# Antibody Fv variants against a putative Clostridioides difficile regulator

The target was a putative transcriptional regulator from Clostridioides difficile, possibly a single domain of it. The site comprised helical and loop residues near the C-terminal end of the sequence.

Target sequence: MNYNLIKVIFSLFKKKSGYTFTNFLNKVRVEKSKKYILKKNLSILDVAVLIGFNSQNYYSIIFKKFNNFTPIEYKNIYN

Starting Fv: VH: QVQLQESGPGLVKPSETLSLTCTVSGFLDPKYAYHWVRQAPGKGLEWLGVIVASGGAGYNTPFTSRLTISVDTSKNQFSLKLSSVTAADTAVYYCARNEDRAFFHWGQGTLVTVSS VL: EIVLTQSPDFQSVTPKEKVTITCRASQSVDDDLHWYQQKPDQSPKLLIKHASELMSGIPSRFSGSGSGTDFTLTINSLEAEDAATYYCQQLEGLPFTFGQGTKLEIK

Predicted starting complex, target first:
Amino acid sequence: MNYNLIKVIFSLFKKKSGYTFTNFLNKVRVEKSKKYILKKNLSILDVAVLIGFNSQNYYSIIFKKFNNFTPIEYKNIYN
Amino acid sequence: QVQLQESGPGLVKPSETLSLTCTVSGFLDPKYAYHWVRQAPGKGLEWLGVIVASGGAGYNTPFTSRLTISVDTSKNQFSLKLSSVTAADTAVYYCARNEDRAFFHWGQGTLVTVSS
Amino acid sequence: EIVLTQSPDFQSVTPKEKVTITCRASQSVDDDLHWYQQKPDQSPKLLIKHASELMSGIPSRFSGSGSGTDFTLTINSLEAEDAATYYCQQLEGLPFTFGQGTKLEIK
């Protein structure tokens, strides 16, 4: 295995897709967060922290970007 | 108890846009979500999509390109627009609201026929 | 997408007999499975929520059971007024889906 080639490939991916990689990570986090939002003992802040977001507000913006709902609105679909 | 009532034209020509409104008693409660469901004659129930009072909406996969659901909170209404209709879109259209997850509250339904 | 398959599609039943309708989900929906009754030219009516919770005002001859993927609606002693179409619905995940329906008729 050529370690230098692997580093170049990762660097090129990060450079060319740095914007899309962040969006991909956020999309995966948001999707995984959906089951936690529906748990009755977790607040939206608790979910944001659990999934790895730095703030509830940022989590809510990103969640709405991908789903057209904030996390609390998503929870309310199931109310 | 909340009450829901569908309204709109009963006849729509092929290739045009089907437009319906659901009027909600009281107010559009941001703690709940509002749904459209349809039923073609002699067929089963088909969930179309959901909207919340703030205007966020989600759609069933076959309808993502043709369906728009919207709200007007000042009139306590939510609406659907389904573009490019065909005879396959002939159905009774229901509005509904969740309560403890399940759809407890339903409108009476309105038949929309797509015909030349 | 979670597909719900009901069985049977149609059943003609003698009054006072027991009727069993099944609903099978393509993946687990836990207990987020609900049953509706629809009579001709009427809106669906919620009978049972969360697989087994009978709604207020629904006769006790109706019951529901199951969790995960296999669910059953039972009418213990069929009445003439129970002739209708019955639908299961899952709300575990978007898009929300209904079973294809089971039509009950009286012999």
């Amino acid at each position: 295995m050529n370690y230098n080639l692997i580093k170049v490939i990762f660097s090129l991916f990060k450079k060319k897709s740095g914007y899309t990689f962040t969006n991909f990570l956020n999309k995966v986090r948001v999707e995984k967060s959906k089951k936690y939002i529906l748990k009755k003992n977790l607040s939206i802040l608790d979910v944001a922290v659990l999934i790895g977001f730095n703030s509830q507000n940022y989590y809510s913006i990103i969640f709405k970007k991908f789903n057209n709902f904030t996390p609390i609105e998503y929870k309310n679909i199931y109310n | 108890q909340v009450q829901l009532q569908e309204s709109g034209p009963g006849l729509v020509k092929p290739s045009e846009t089907l437009s319906l409104t659901c009027t909600v008693s009281g107010f559009l409660d941001p703690k709940y979500a509002y749904h459209w469901v349809r039923q073609a004659p002699g067929k089963g129930l088909e969930w179309l999509g959901v909207i919340v009072a703030s205007g966020g909406a989600g759609y069933n996969t076959p309808f993502t390109s043709r369906l728009t659901i919207s709200v007007d909170t000042s009139k306590n209404q939510f609406s659907l627009k389904l573009s490019s209709v065909t005879a396959a879109d002939t159905a009774v259209y229901y509005c509904a609201r969740n309560e403890d997850r399940a759809f407890f509250h339903w409108g009476q339904g309105t038949l929309v026929t797509v015909s030349s | 997408e979670i597909v719900l398959t009901q069985s049977p599609d149609f059943q003609s039943v003698t009054p006072k007999e027991k009727v069993t309708i099944t609903c099978r989900a393509s993946q687990s929906v836990d207990d987020d499975l609900h049953w509706y009754q629809q009579k001709p030219d009427q809106s669906p009516k919620l009978l049972i929520k969360h697989a087994s919770e009978l709604m207020s005002g629904i006769p006790s001859r109706f019951s529901g059971s199951g969790s995960g993927t296999d669910f059953t609606l039972t009418i213990n002693s069929l009445e003439a007024e129970d002739a209708a179409t019955y639908y299961c619905q899952q709300l575990e995940g978007l898009p929300f889906t209904f079973g294809q329906g089971t039509k009950l008729e009286i012999k």

All structures and outcomes were computed, and binding was never measured. The prefixes H: and L: mark the binder's heavy and light chains, each numbered sequentially, and unprefixed residues belong to the target. Initially, the Fv packed around Phe69, Ile77 and Tyr78, with hydrogen bonds extending to Asn68, Glu73, Asn76 and the terminal Asn79. Each candidate was compared with its parent, the best design so far.

## 1. H:V50W + H:R101N

Here H:V50W + H:R101N lowered predicted binding. H:Val50 had rested against Ile77, while H:Arg101 lay against Tyr78 and made backbone hydrogen bonds to Tyr78 and Asn79. Neither replacement could be placed reliably, so their effects remained unresolved, and both were dropped.

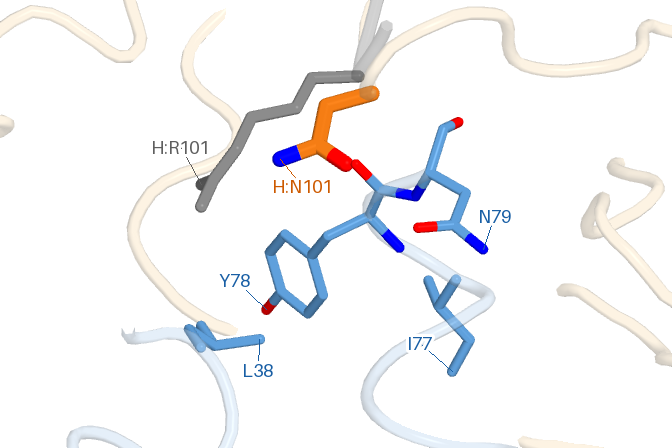
H:R101N overlaid on the parent's pose near Leu38, Ile77, Tyr78 and Asn79, with the old side chain gray, the new orange and target residues blue. The close-ups each come from a single predicted structure, whose polar contacts are dashed; the text counts only contacts that most of the models share.

## 2. H:E99A

In the H:E99A variant, modelled binding was about as strong as in the parent. Glutamate and alanine both only grazed Asn79, suggesting that the carboxylate contributed little. The parent was retained.

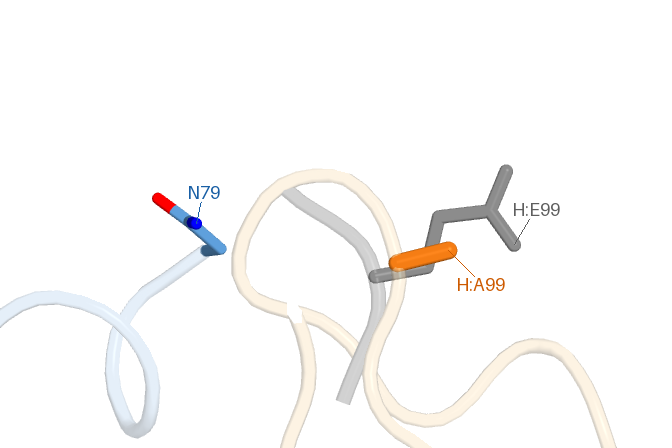
H:E99A beside Asn79.

## 3. H:V52W + H:D100T

Against the parent, H:V52W + H:D100T was predicted to bind more weakly and was discarded. H:Val52 had contacted Phe69 and Glu73, and H:Asp100 had shared a backbone hydrogen bond with Asn79. Tryptophan may have been too bulky, but neither mutation was isolated or confidently positioned.

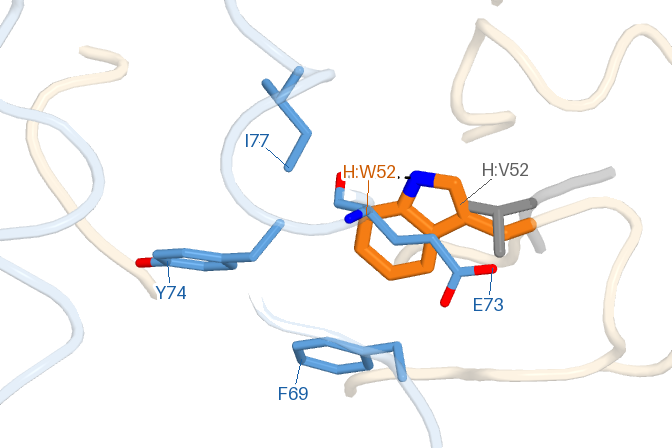
H:V52W with Phe69, Glu73, Tyr74 and Ile77.

## 4. H:N98R + L:F96T

When introduced together, H:N98R + L:F96T impaired predicted binding and were not kept. H:Asn98 had hydrogen-bonded to the backbone of Asn76, Ile77 and Asn79, while L:Phe96 covered Ile77 and Tyr78. The new geometry was uncertain, leaving crowding by arginine and lost aromatic packing both plausible.

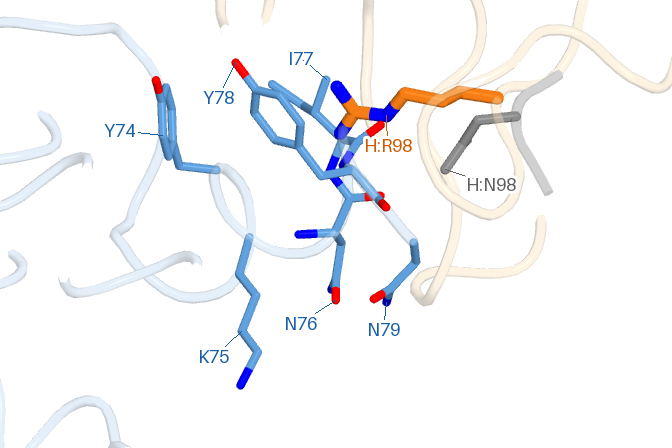
H:N98R overlaid on the parent's pose beside Tyr74 through Asn79.

## 5. L:L91T

The computed effect of L:L91T on binding was strongly positive, and this candidate became the parent. Threonine, like leucine, scarcely reached Tyr78, but nearby L:Leu94 gained packing against Ile77. The smaller side chain may have acted indirectly, letting CDR-L3 settle against the target.

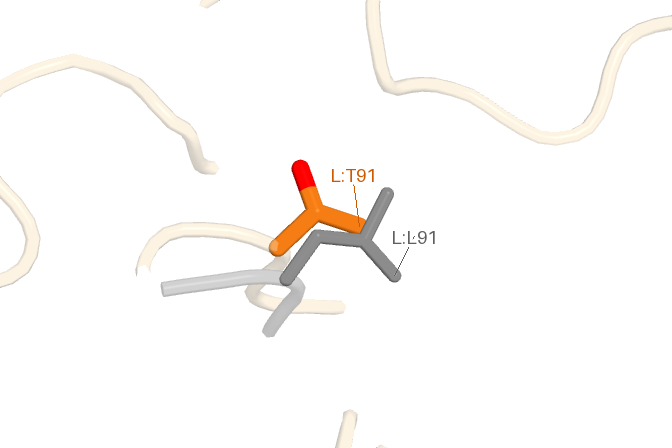
L:L91T, with no target residue close enough to draw.

## 6. H:N98P

With the parent as the baseline, H:N98P raised predicted affinity and was carried forward. Proline gave up the asparagine's hydrogen bonds and only brushed Asn79, while H:Asp100 and H:Arg101 lost their backbone bonds to that residue. The contacts did not explain the gain, although proline may have usefully stiffened CDR-H3.

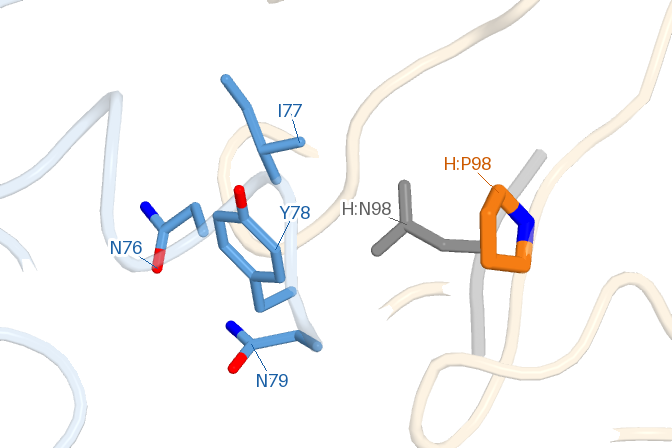
H:N98P with Asn76, Ile77, Tyr78 and Asn79.

## 7. H:R101H

Here H:R101H sharply lowered predicted binding and was rejected. Histidine preserved the packing against Tyr78 and added a backbone hydrogen bond to it, so the contacts offered no explanation. Arginine's length or positive charge may have mattered.

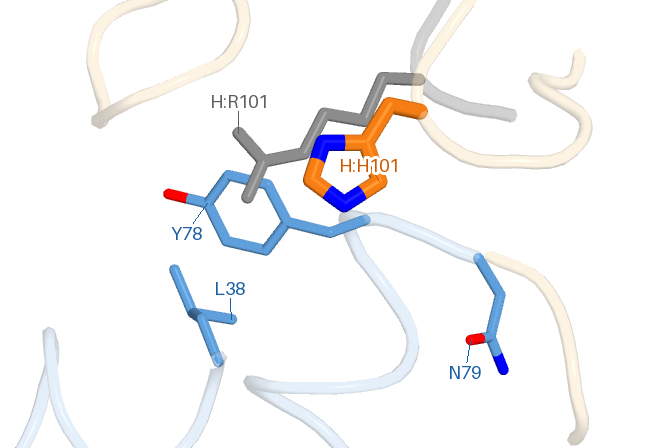
H:R101H near Leu38, Tyr78 and Asn79.

## 8. H:R101F

In the H:R101F variant, modelled binding was far weaker than in the parent. Arginine had lain against Tyr78, whereas phenylalanine had no dependable placement. As with histidine, a ring appeared to be a poor substitute for a flexible, charged side chain, and arginine stayed.

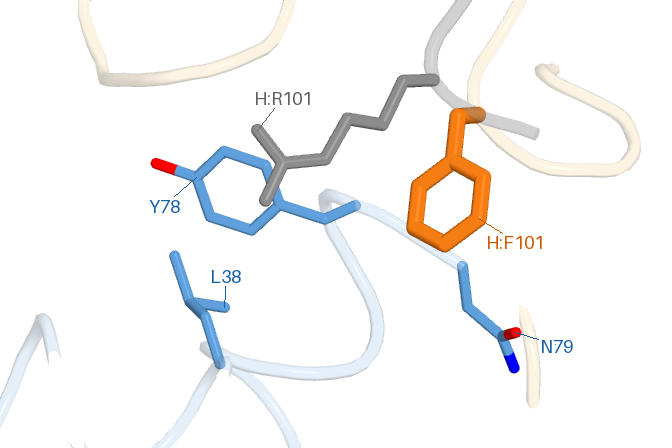
H:R101F near Leu38, Tyr78 and Asn79.

## 9. H:Y32V + H:S54N

Against the parent, H:Y32V + H:S54N gave weaker predicted binding and was dropped. The packing of H:Tyr32 against Asn79 dwindled to glancing contacts with Asn76 and Asn79. In CDR-H2, asparagine failed to reproduce the hydrogen bond from H:Ser54 to Glu73. Either loss could have been responsible.

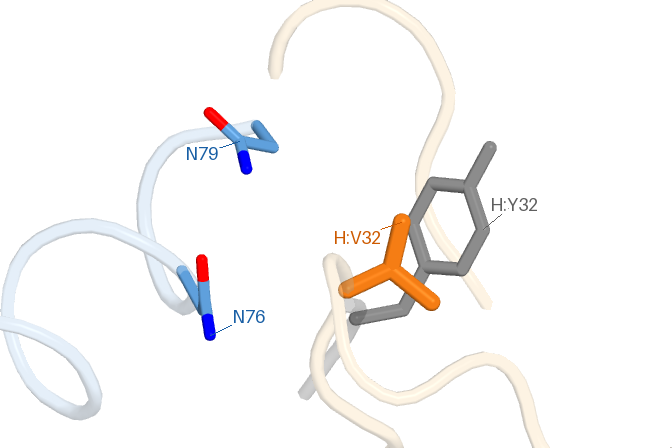
H:Y32V beside Asn76 and Asn79.

## 10. H:K31Y + H:A57D

When introduced into the parent, H:K31Y + H:A57D had little effect on predicted binding and were not adopted. Both positions kept their backbone hydrogen bonds, while H:Tyr31 added packing against Asn79 and H:Asp57 a hydrogen bond to Asn68. However, H:Val50 lost its packing with Ile77 and H:Val52 with Phe69, perhaps offsetting those additions.

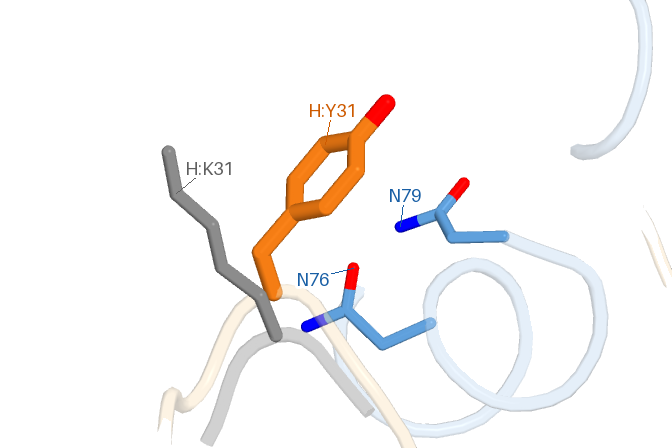
H:K31Y beside Asn76 and Asn79.

## 11. H:R101T + L:L94I

The computed effect of H:R101T + L:L94I on binding was strongly negative, and the parent stood. H:Thr101 still met Tyr78 and gained a backbone hydrogen bond with Asn79. L:Ile94 stayed against Ile77 but lacked leucine's backbone bond to Tyr78. This pair alone could not apportion the loss.

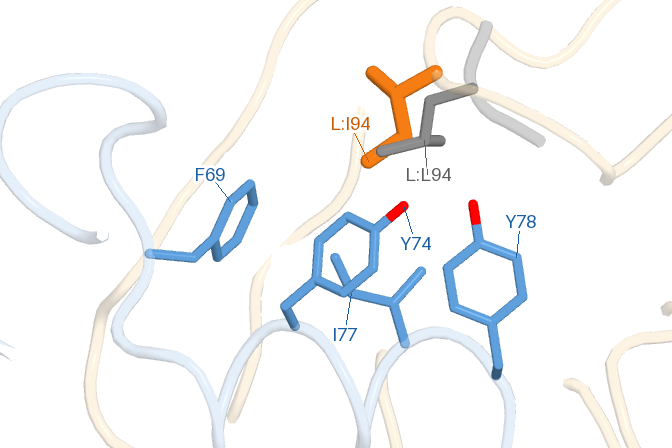
L:L94I with Phe69, Tyr74, Ile77 and Tyr78.

## 12. H:P30T

H:P30T kept predicted affinity near the parent's baseline and was not retained. This CDR-H1 position hydrogen-bonded to Asn76 through its backbone both before and after, which probably explained the tolerance.

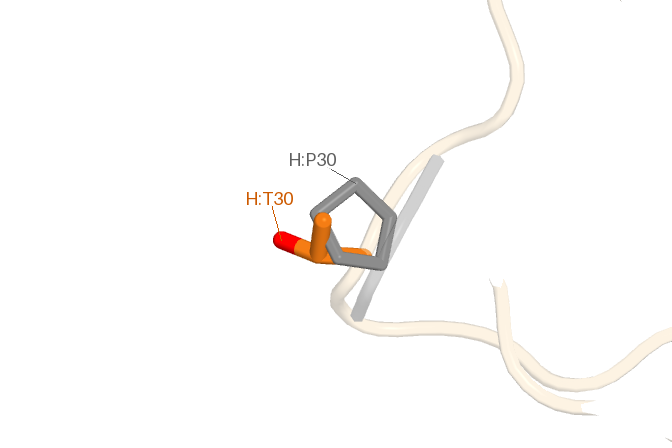
H:P30T, with no target residue close enough to draw.

## 13. L:L94I

Here L:L94I alone lowered predicted binding and was discarded. Packing against Ile77 and the backbone bond to Tyr78 both persisted, so any penalty from isoleucine's branching was not evident in the contacts. The drop was smaller than in candidate 11, suggesting that H:R101T had added to the damage there.

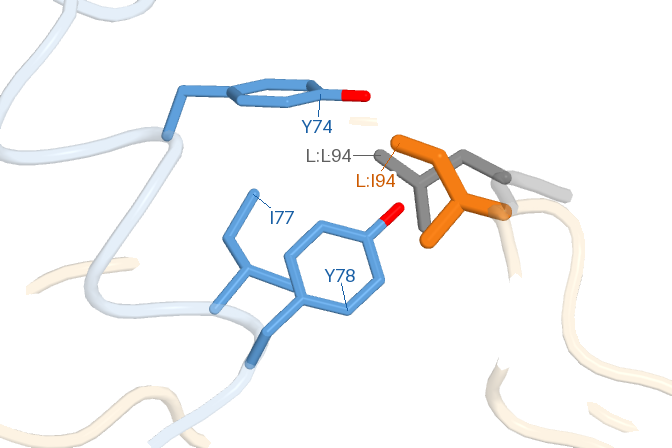
L:L94I with Tyr74, Ile77 and Tyr78.

## 14. H:K31H

In the H:K31H variant, modelled binding roughly matched that of the parent, which was kept. The backbone hydrogen bond to Asn79 survived, and H:Arg101 regained its own. Together with candidate 10, this suggested that H:Lys31 contributed mainly through its backbone.

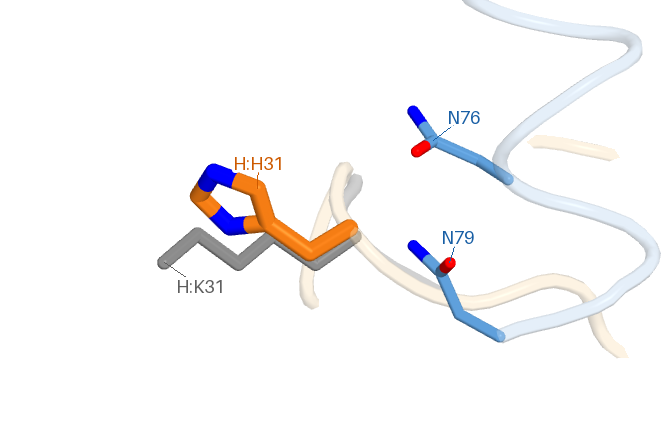
H:K31H beside Asn76 and Asn79.

## 15. H:E99D + L:T91S

Against the parent, H:E99D + L:T91S was predicted to bind more weakly and was rejected. Contacts with Asn79 and Tyr78, respectively, remained marginal and did not explain this. The earlier tolerance of H:E99A pointed tentatively to the lost methyl group of L:Thr91, but neither mutation was tested alone.

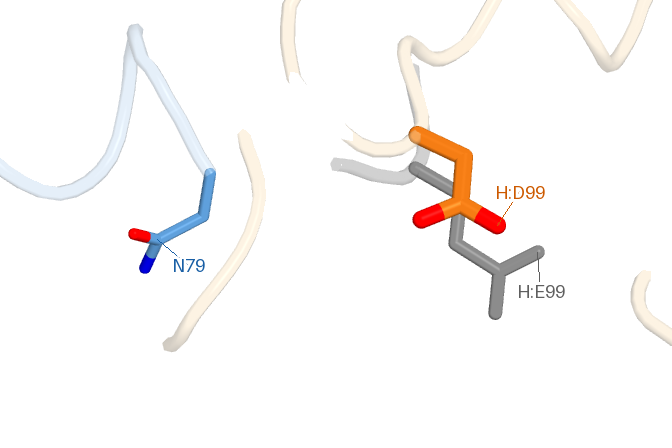
H:E99D beside Asn79.

## 16. H:G56S + L:E92W

When introduced together, H:G56S + L:E92W improved predicted binding, giving a new parent. H:Gly56 had only skimmed Asn68 and Phe69, whereas serine hydrogen-bonded to Lys64, Glu73 and the Asn68 backbone and packed against Phe69. H:Arg101 also recovered its backbone bond with Asn79. L:Trp92, like the glutamate, hardly touched Tyr78. A small hydroxyl that both donates and accepts hydrogen bonds seemed well suited to the polar patch facing CDR-H2, although the two mutations' contributions were not separated.

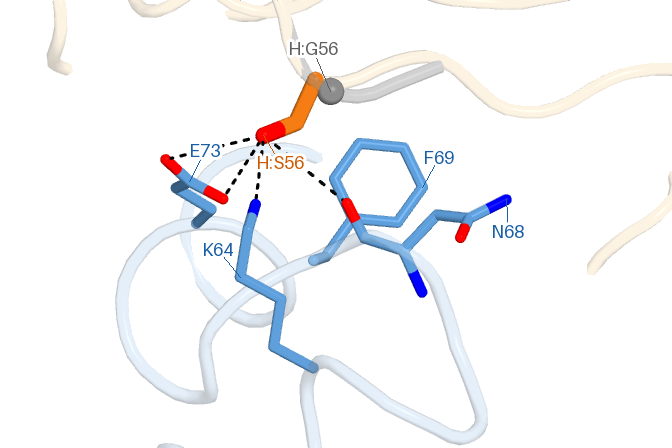
H:G56S with Lys64, Asn68, Phe69 and Glu73.

## 17. H:H35V + H:G58F

The computed effect of H:H35V + H:G58F on binding was strongly negative, and both were dropped. H:Phe58 packed against Phe69, which glycine had barely reached, but H:Arg101 lost its backbone bond with Asn79. Neither H:His35 nor its replacement steadily contacted the target. The histidine may have supported the binding loops, or phenylalanine may have distorted CDR-H2.

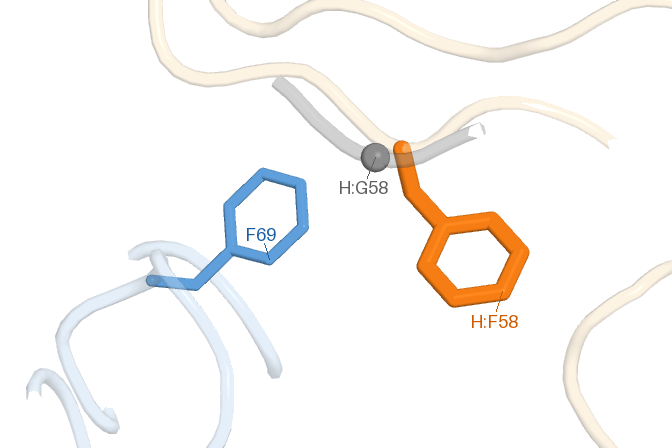
H:G58F beside Phe69.

## 18. L:F96I

With the parent as the baseline, L:F96I greatly lowered predicted affinity and was rejected. Isoleucine kept the packing against Tyr78 but not Ile77, and H:Arg101 lost its bond with Asn79. New hydrogen bonds from H:Ala33 to Asn76 and H:His35 to Ile77, plus packing of H:Pro98 against Tyr78, did not compensate. The aromatic ring was probably needed to span Ile77 and Tyr78.

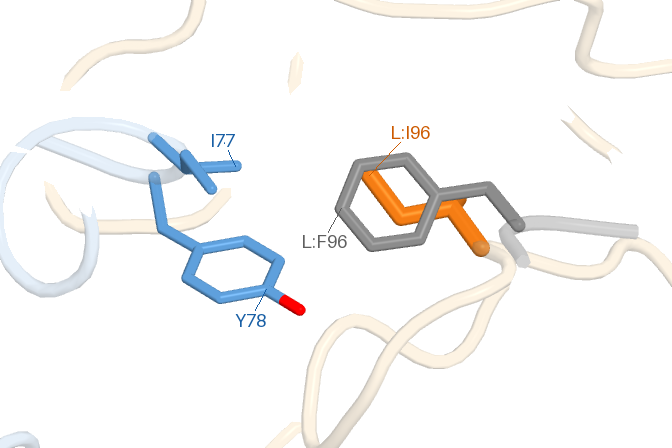
L:F96I beside Ile77 and Tyr78.

## Final design and site preferences

Candidate 16 was the best overall, with far stronger predicted binding than the start and a moderately confident modelled interface. It carried H:G56S + H:N98P + L:L91T + L:E92W.

Final Fv: VH: QVQLQESGPGLVKPSETLSLTCTVSGFLDPKYAYHWVRQAPGKGLEWLGVIVASGSAGYNTPFTSRLTISVDTSKNQFSLKLSSVTAADTAVYYCARPEDRAFFHWGQGTLVTVSS VL: EIVLTQSPDFQSVTPKEKVTITCRASQSVDDDLHWYQQKPDQSPKLLIKHASELMSGIPSRFSGSGSGTDFTLTINSLEAEDAATYYCQQTWGLPFTFGQGTKLEIK

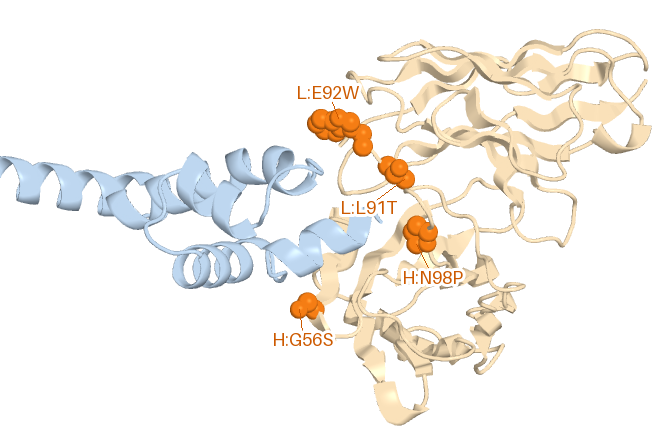
The final complex, with the target pale blue, the binder pale orange and side chains differing from the start as orange spheres.

The predictions favored a hydrophobic center in which H:Ala33, H:Val50, L:Leu94 and aromatic L:Phe96 surrounded Ile77, while L:Phe96 and the long, cationic H:Arg101 met Tyr78. Around Phe69 and Glu73 they favored compact side chains, with H:Val52 for packing and H:Ser54 and H:Ser56 for hydrogen bonding. H:Tyr32 covered Asn79. L:Thr91 and H:Pro98 were preferred despite little direct contact, possibly for loop shape, whereas H:Pro30, H:Lys31 and H:Glu99 each tolerated a substitution.

The predictions argued most clearly against replacing H:Arg101 or putting isoleucine in place of L:Phe96 or L:Leu94. Large aromatics at H:Val50, H:Val52 or H:Gly58 were also disfavored, though only in paired mutations. Added contacts alone did not reliably signal stronger predicted binding.